Q: The target is an LpdD-like chaperone-like domain-containing protein from Bilophila, possibly a single domain of it: MIGDATLTRLVRGKEIVLNARRQGGDCLLSVTGGDAPHIGAAALCADGEIRRLDRNGHREGELAAELAERAASKLGCCVCAVCGIHFDGISRAEIASVVAAVRDMADTWLGSASHH

The starting binder is a nanobody: EVKLVESGGGLVQPGGSLRLSCAASGGDGIIGRMGWYRQTPGKQRDLVADISYSGSINYGDSVKGRFTISRDNTKNTVYLQMNSLKPEDTAVYYCARFRLKRRPPGRPTPAYWGQGTQVTVSS

The two are predicted to dock like this:
């Protein structure tokens, strides 16, 4: 069973942290970091539907929805994912690095307790 | 309750193209994994293609390279572009939405189906 986890990656010398916490059979997932960690978007994947609320930007909402869907599919449960990552003056290449780091942490977490 | 409505089927000559659409309505959110299955009389429904909310795609072996699945999340709609059609592609094409098995965890399985649209490829 895939359980609670905290994972960290560095992008531009700043931490990006993925935190996963089981809530009964369900899961809360938080991804924050950069120059100003915050809450930028949330996504809920339940019953084969995704509901999304964006506060700051479309990229965080898309990332939150992706993570919620991936985790819900792997765990067979409801997942709420919250994302808030901000860097001042970030380039498109650096945004790609942030997204890649987050996806890598999710891959590591979802693979850690299950050998398939 | 989410309803799945297929459109775009028809009669086409070998080598031709068709584009199928499946619109999902009646839910509060965007539907996650959706896809297409096809069935000929007397046989089980076979996977043609499926696509997740985030764009992860699976294709059946017999259609790989000829068919392209895509989606528009703002319309809760998936599309199947069918090129280089062959008589073997003749079938009823069903749109499907998937349910996850909670225990044991596993691959999503189709749970809800549209009414189907006929595709006929003949000379």

Where does it sit?

A: The site spans the target's strand and loop residues from C45 to R52, a helix from E62 to L75, and the following G76 and C77. Both chains are numbered sequentially, without an antibody scheme. All structures and outcomes here are predicted, not measured.

Q: The start is our baseline. Its G32, in CDR1, shares a backbone hydrogen bond with target G48, and K101, in CDR3, grazes target G76. Does G32->F/K101->P bind better or worse?

A: Better; predicted binding improves, and this becomes the baseline. F32 keeps the bond and packs against target C45, G48, I50 and E69, while P101 rests on target G76. Binder Y53 loses hydrogen bonds to target R52 and E69. Added packing or a stiffer CDR3 may help, but neither replacement is isolated.

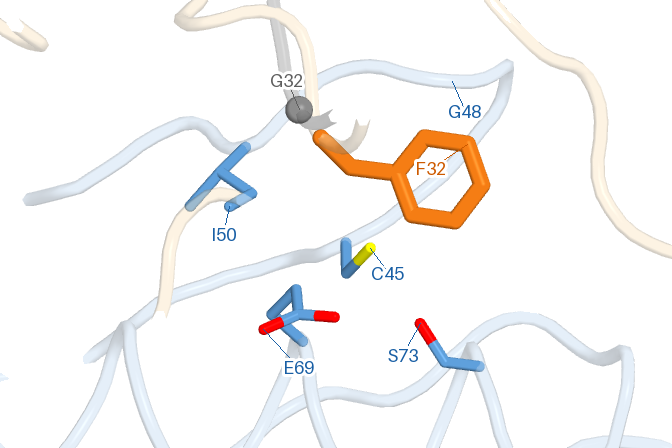
G32->F beside target C45, G48, I50 and E69, with the old side chain gray, the new one orange and target residues blue. Dashes in these pictures mark polar contacts in a single prediction; only those that persist from model to model count as bonds in the text.

Q: In CDR2, S52 hydrogen-bonds to target E69, and Y53 lies against target I50, A65, E66 and E69. Tell me if S52->T/Y53->I compromises binding.

A: Yes, predicted binding is severely compromised, and no reliable pose emerges. Two beta-branched residues may fit poorly against the helix.

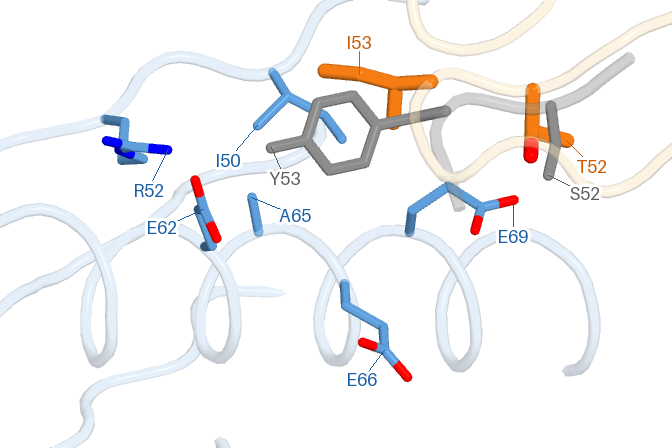
S52->T/Y53->I near target I50, A65, E66 and E69.

Q: Binder G29 makes a backbone hydrogen bond with target E49. Would G29->L disrupt binding?

A: Yes, the prediction is far worse, and the binder cannot be placed with confidence. Glycine may allow a loop shape or close approach that leucine cannot.

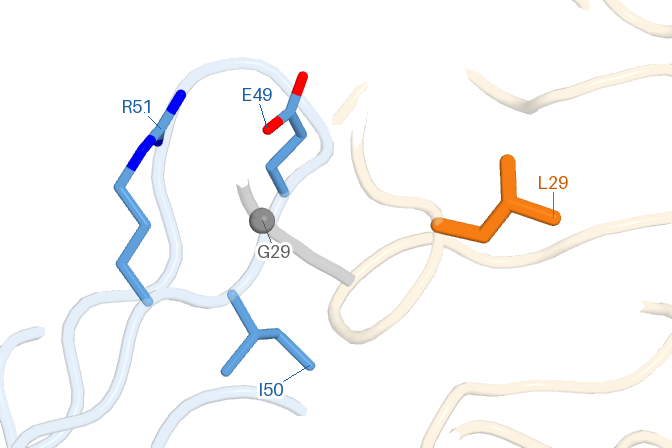
G29->L laid onto the baseline's pose, beside target E49, I50 and R51.

Q: G29->E/I31->S replaces that glycine along with binder I31, which leans on target E49. Does it bind more tightly or more loosely?

A: More loosely, by prediction, with an uncertain pose. Glutamate could repel target E49, and serine offers less packing surface than isoleucine. Either might contribute.

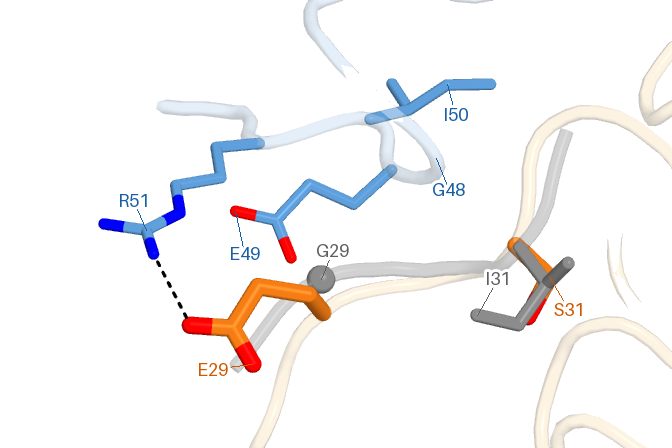
G29->E/I31->S alongside target G48, E49, I50 and R51.

Q: Binder D28 forms a salt bridge with target R51 but lies near the like-charged target E49. Binder S54 hydrogen-bonds to target E69. Is D28->H/S54->R a better or worse design to order?

A: Far worse; computed binding drops sharply, leaving no dependable pose. The pair probably sacrifices polar contacts on both strand and helix.

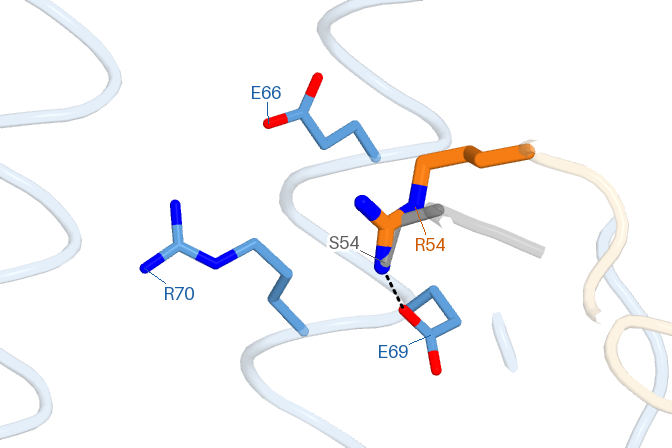
S54->R near target E66, E69 and R70.

Q: Binder I30 pairs backbones with target I50, and P101 rests on target G76. Tell me if I30->W/P101->T compromises binding.

A: Yes, a large loss is predicted, and the new contacts are unclear. Tryptophan may be too bulky beside the strand, or threonine may loosen CDR3.

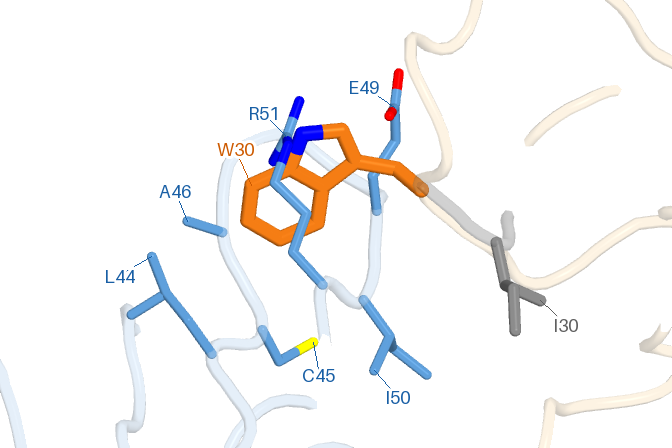
I30->W overlaid on the baseline's pose, near target C45, E49, I50 and R51.

Q: Would I30->Y/Y53->M disrupt binding, given I30's backbone bond to target I50 and Y53's packing between the target's strand and helix?

A: No, modelled binding looks undisturbed, and the baseline stays. Y30 keeps the bond and adds packing on target I50. M53 still meets target I50, A65 and E69, though not E66, and binder G29 loses its bond to target E49. Flexible, hydrophobic methionine may substitute for much of the ring, or gains and losses may cancel.

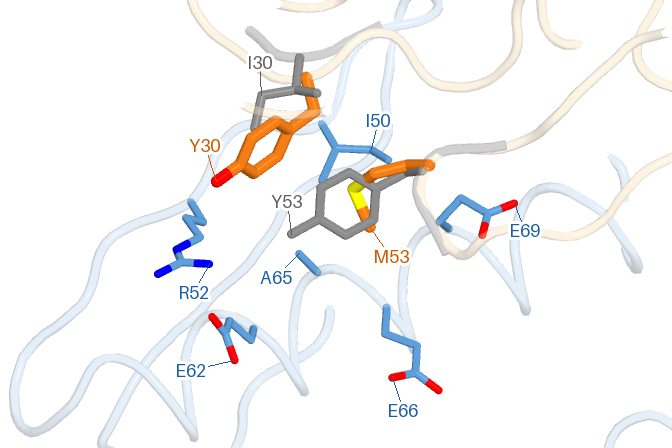
I30->Y/Y53->M beside target I50, A65, E66 and E69.

Q: I30->P/Y53->R changes those same strand and helix contacts. Is binding tighter or looser?

A: Much looser, the prediction says, with no settled pose. Proline lacks the backbone NH used in strand pairing, and arginine brings charge to a partly hydrophobic patch. Either could be responsible.

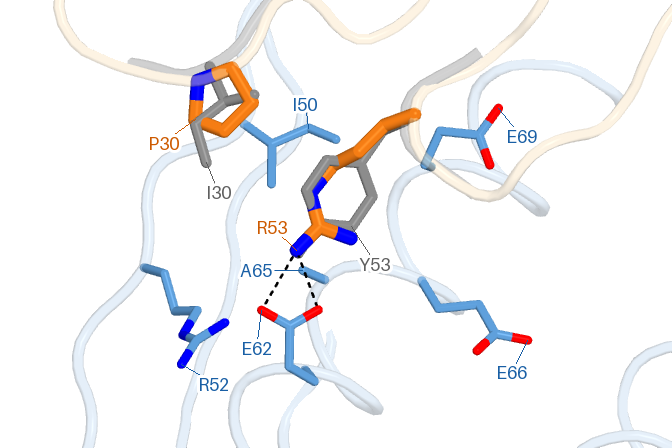
I30->P/Y53->R near target I50, R52, A65 and E69.

Q: Binder S52 bonds to target E69, while P104 only brushes target L75 and G76. Does S52->Y/P104->Y bind better or worse?

A: Far worse in the prediction, which yields no trustworthy placement. A ring may not fit where the small serine sits, and losing proline could also reshape CDR3.

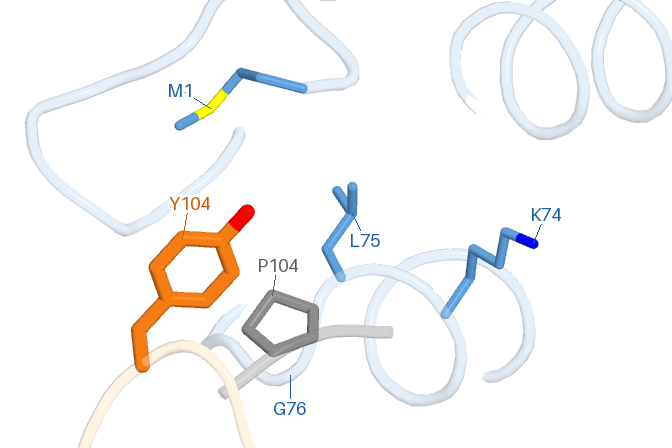
P104->Y laid onto the baseline's pose, near target K74, L75 and G76.

Q: F98, in CDR3, has only a glancing contact with target G48. Tell me if F98->H compromises binding.

A: Yes, predicted binding is compromised. H98 remains just as marginal to the interface, and binder D28 loses its packing on target R51. The contacts don't clearly explain the drop.

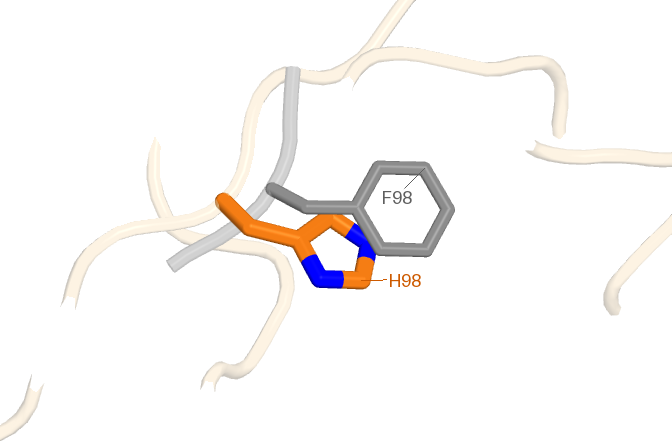
F98->H, with no target residue close enough to draw.

Q: Would S54->R alone disrupt binding, replacing the serine that hydrogen-bonds to target E69?

A: Yes, computed binding is badly disrupted, with no reliable pose. This replacement is therefore damaging even without D28->H. Although target E66 and E69 are acidic, arginine is probably too long to reproduce serine's close bonding, and target R70 may repel it.

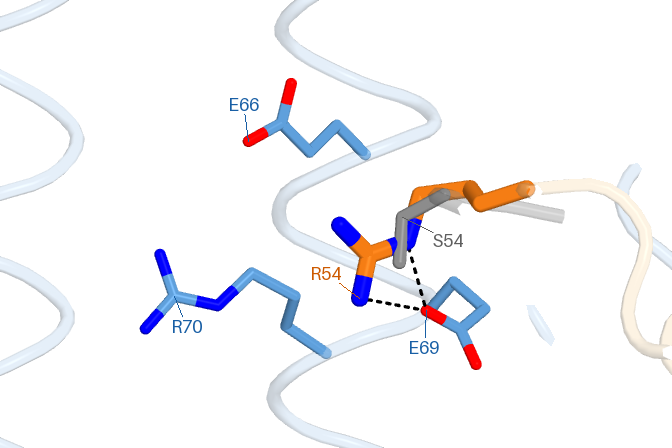
S54->R beside target E66, E69 and R70.

Q: Binder F32 contacts target C45, G48, I50 and E69. Does F32->A bind more tightly or more loosely?

A: Far more tightly, by prediction, and it becomes the baseline. A32 keeps the backbone bond to target G48 and packs against target G48 and I50. Binder R97 gains packing and a salt bridge with target E49, and S54 now meets target R70, while binder D28, G29 and I31 each lose a strand contact. The ring, though tolerated, probably keeps the binder from settling as well as a methyl group allows.

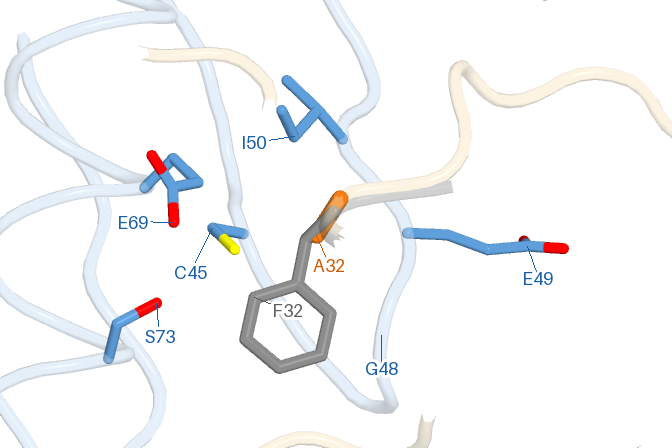
F32->A among target C45, G48, E49, I50 and E69.

Q: Binder I30 still pairs with target I50, and P104 has no consistent contact. Would I30->F/P104->T be better or worse to order?

A: Worse; expected binding drops. F30 keeps the backbone bond and adds packing on target I50 and R52, and T104 makes no steady contact. Binder R97 stops packing against target E49, so the ring or the lost proline may shift the loops unfavorably.

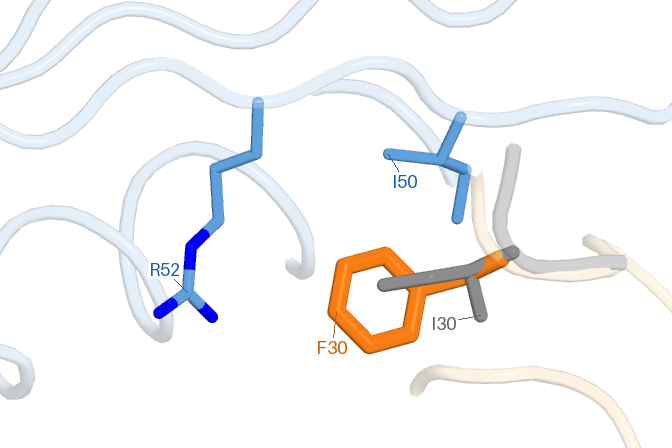
I30->F next to target I50 and R52.

Q: Binder D28 retains its salt bridge to target R51, close to target E49, and R102 skims target G76. Tell me if D28->Y/R102->G compromises binding.

A: Yes, modelled binding weakens. Y28 lies against target R51, and both Y28 and G29 make backbone hydrogen bonds with target E49. G102 still only skims target G76. Losing the salt bridge and binder R97's packing on target E49 may outweigh those gains, or glycine may make CDR3 too mobile there.

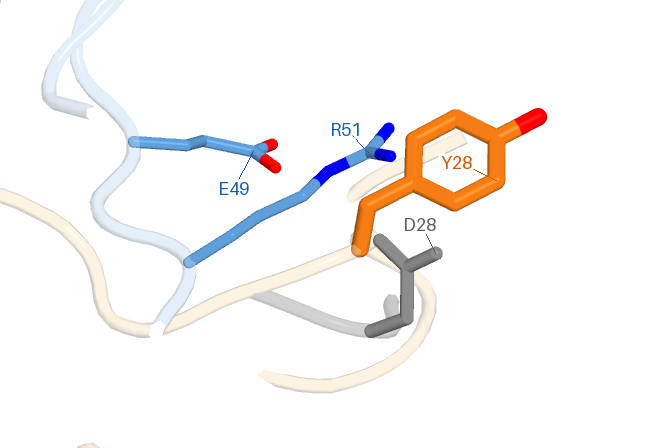
D28->Y beside target E49 and R51.

Q: In CDR3, P105 lightly touches target K74, and R107 has no stable contact. Would P105->G/R107->K disrupt binding?

A: No, it enhances predicted binding, and both replacements join the baseline. G105 touches target K74 just as lightly, and K107 finds no steady partner, so the contacts don't explain the gain. Relief of loop strain is one possibility.

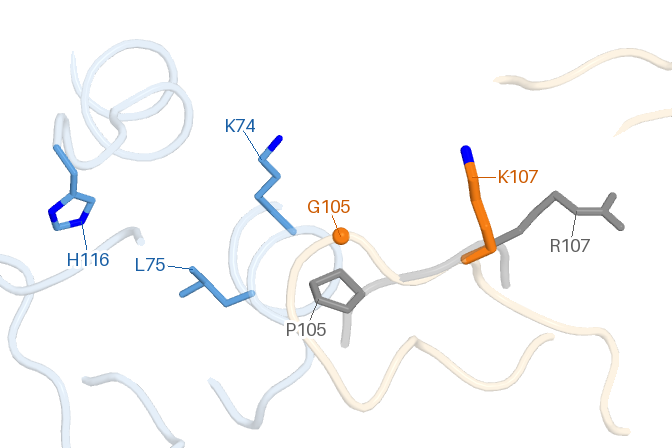
P105->G/R107->K near target K74, L75 and H116.

Q: Binder F98 still grazes target G48. Does F98->Y bind more tightly or more loosely?

A: Neither; it is predicted to bind about as well, so the baseline keeps F98. Y98 grazes the same residue, and binder P101 gains packing on target G76. Since histidine fares worse here, a six-membered aromatic ring may help support the binder's own loop.

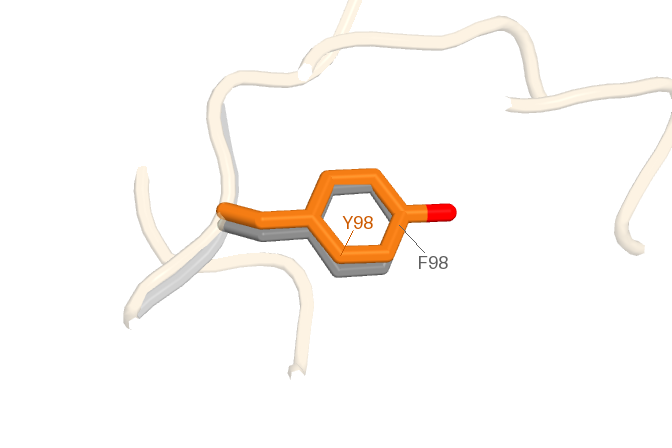
F98->Y, with no target residue within drawing distance.

Q: Binder S54 bonds to target E69 and rests on target R70, while L100 contacts target G48. Does S54->G/L100->F bind better or worse?

A: Worse; predicted binding drops. F100 spreads across target C45, G48, E69, A72 and S73, and binder Y53 gains a hydrogen bond to target R52. However, G54 scarcely reaches the helix, and the bonds from binder positions 52 and 54 to target E69 disappear. The added packing apparently cannot make up for them, though either replacement could be at fault.

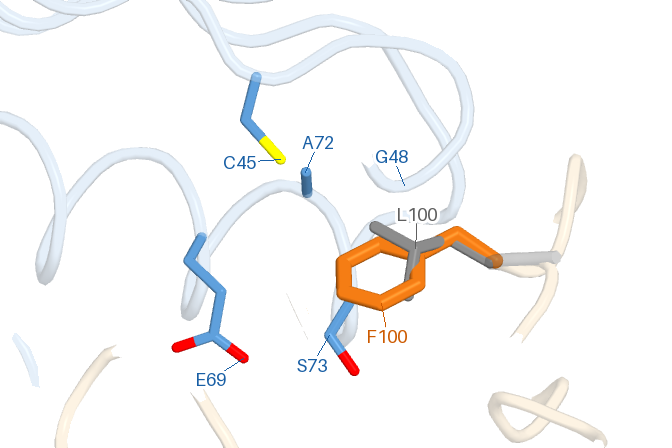
L100->F among target C45, G48, E69, A72 and S73.

Q: Which design ranks highest overall?

A: The one carrying G32->A/K101->P/P105->G/R107->K relative to the start. It has a confidently modelled interface and far better predicted binding than the start. Its sequence is: EVKLVESGGGLVQPGGSLRLSCAASGGDGIIARMGWYRQTPGKQRDLVADISYSGSINYGDSVKGRFTISRDNTKNTVYLQMNSLKPEDTAVYYCARFRLPRRPGGKPTPAYWGQGTQVTVSS

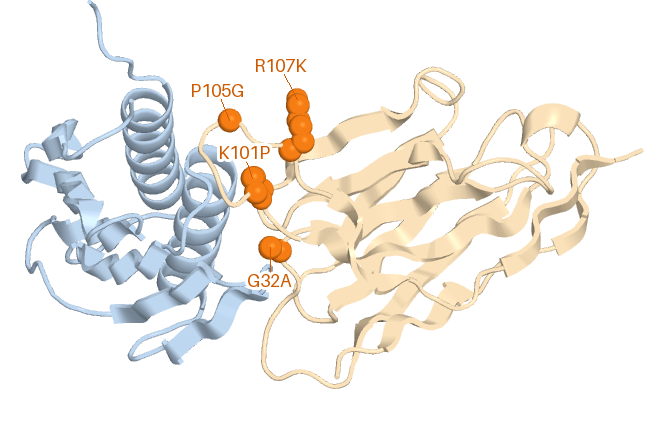
The whole final complex, with the target pale blue, the binder pale orange and side chains that differ from the start as orange spheres.

Q: What does this target want from a binder?

A: The predictions favor a CDR1 that pairs backbones with the target, binder position 30 with target I50 and position 32 with target G48. Alanine suits 32 much better than phenylalanine, and glycine is preferred at 29. In CDR2, they favor small serines at 52 and 54 bonding to target E69, flanking a tyrosine, or possibly methionine, that covers target I50 and the helix.

In CDR3, R97 supplies a salt bridge to target E49, L100 rests on target G48 and P104 on target L75. Phenylalanine or tyrosine suits 98, and G105 with K107 is favored as a pair.

The predictions argue against leucine at binder position 29, arginine at 54 and histidine at 98. Paired replacements also cast suspicion on proline or tryptophan at 30, larger residues at 52, and isoleucine or arginine at 53. Extra aromatic packing is no dependable gain here, especially when a salt bridge or the bonds to target E69 are lost along with it.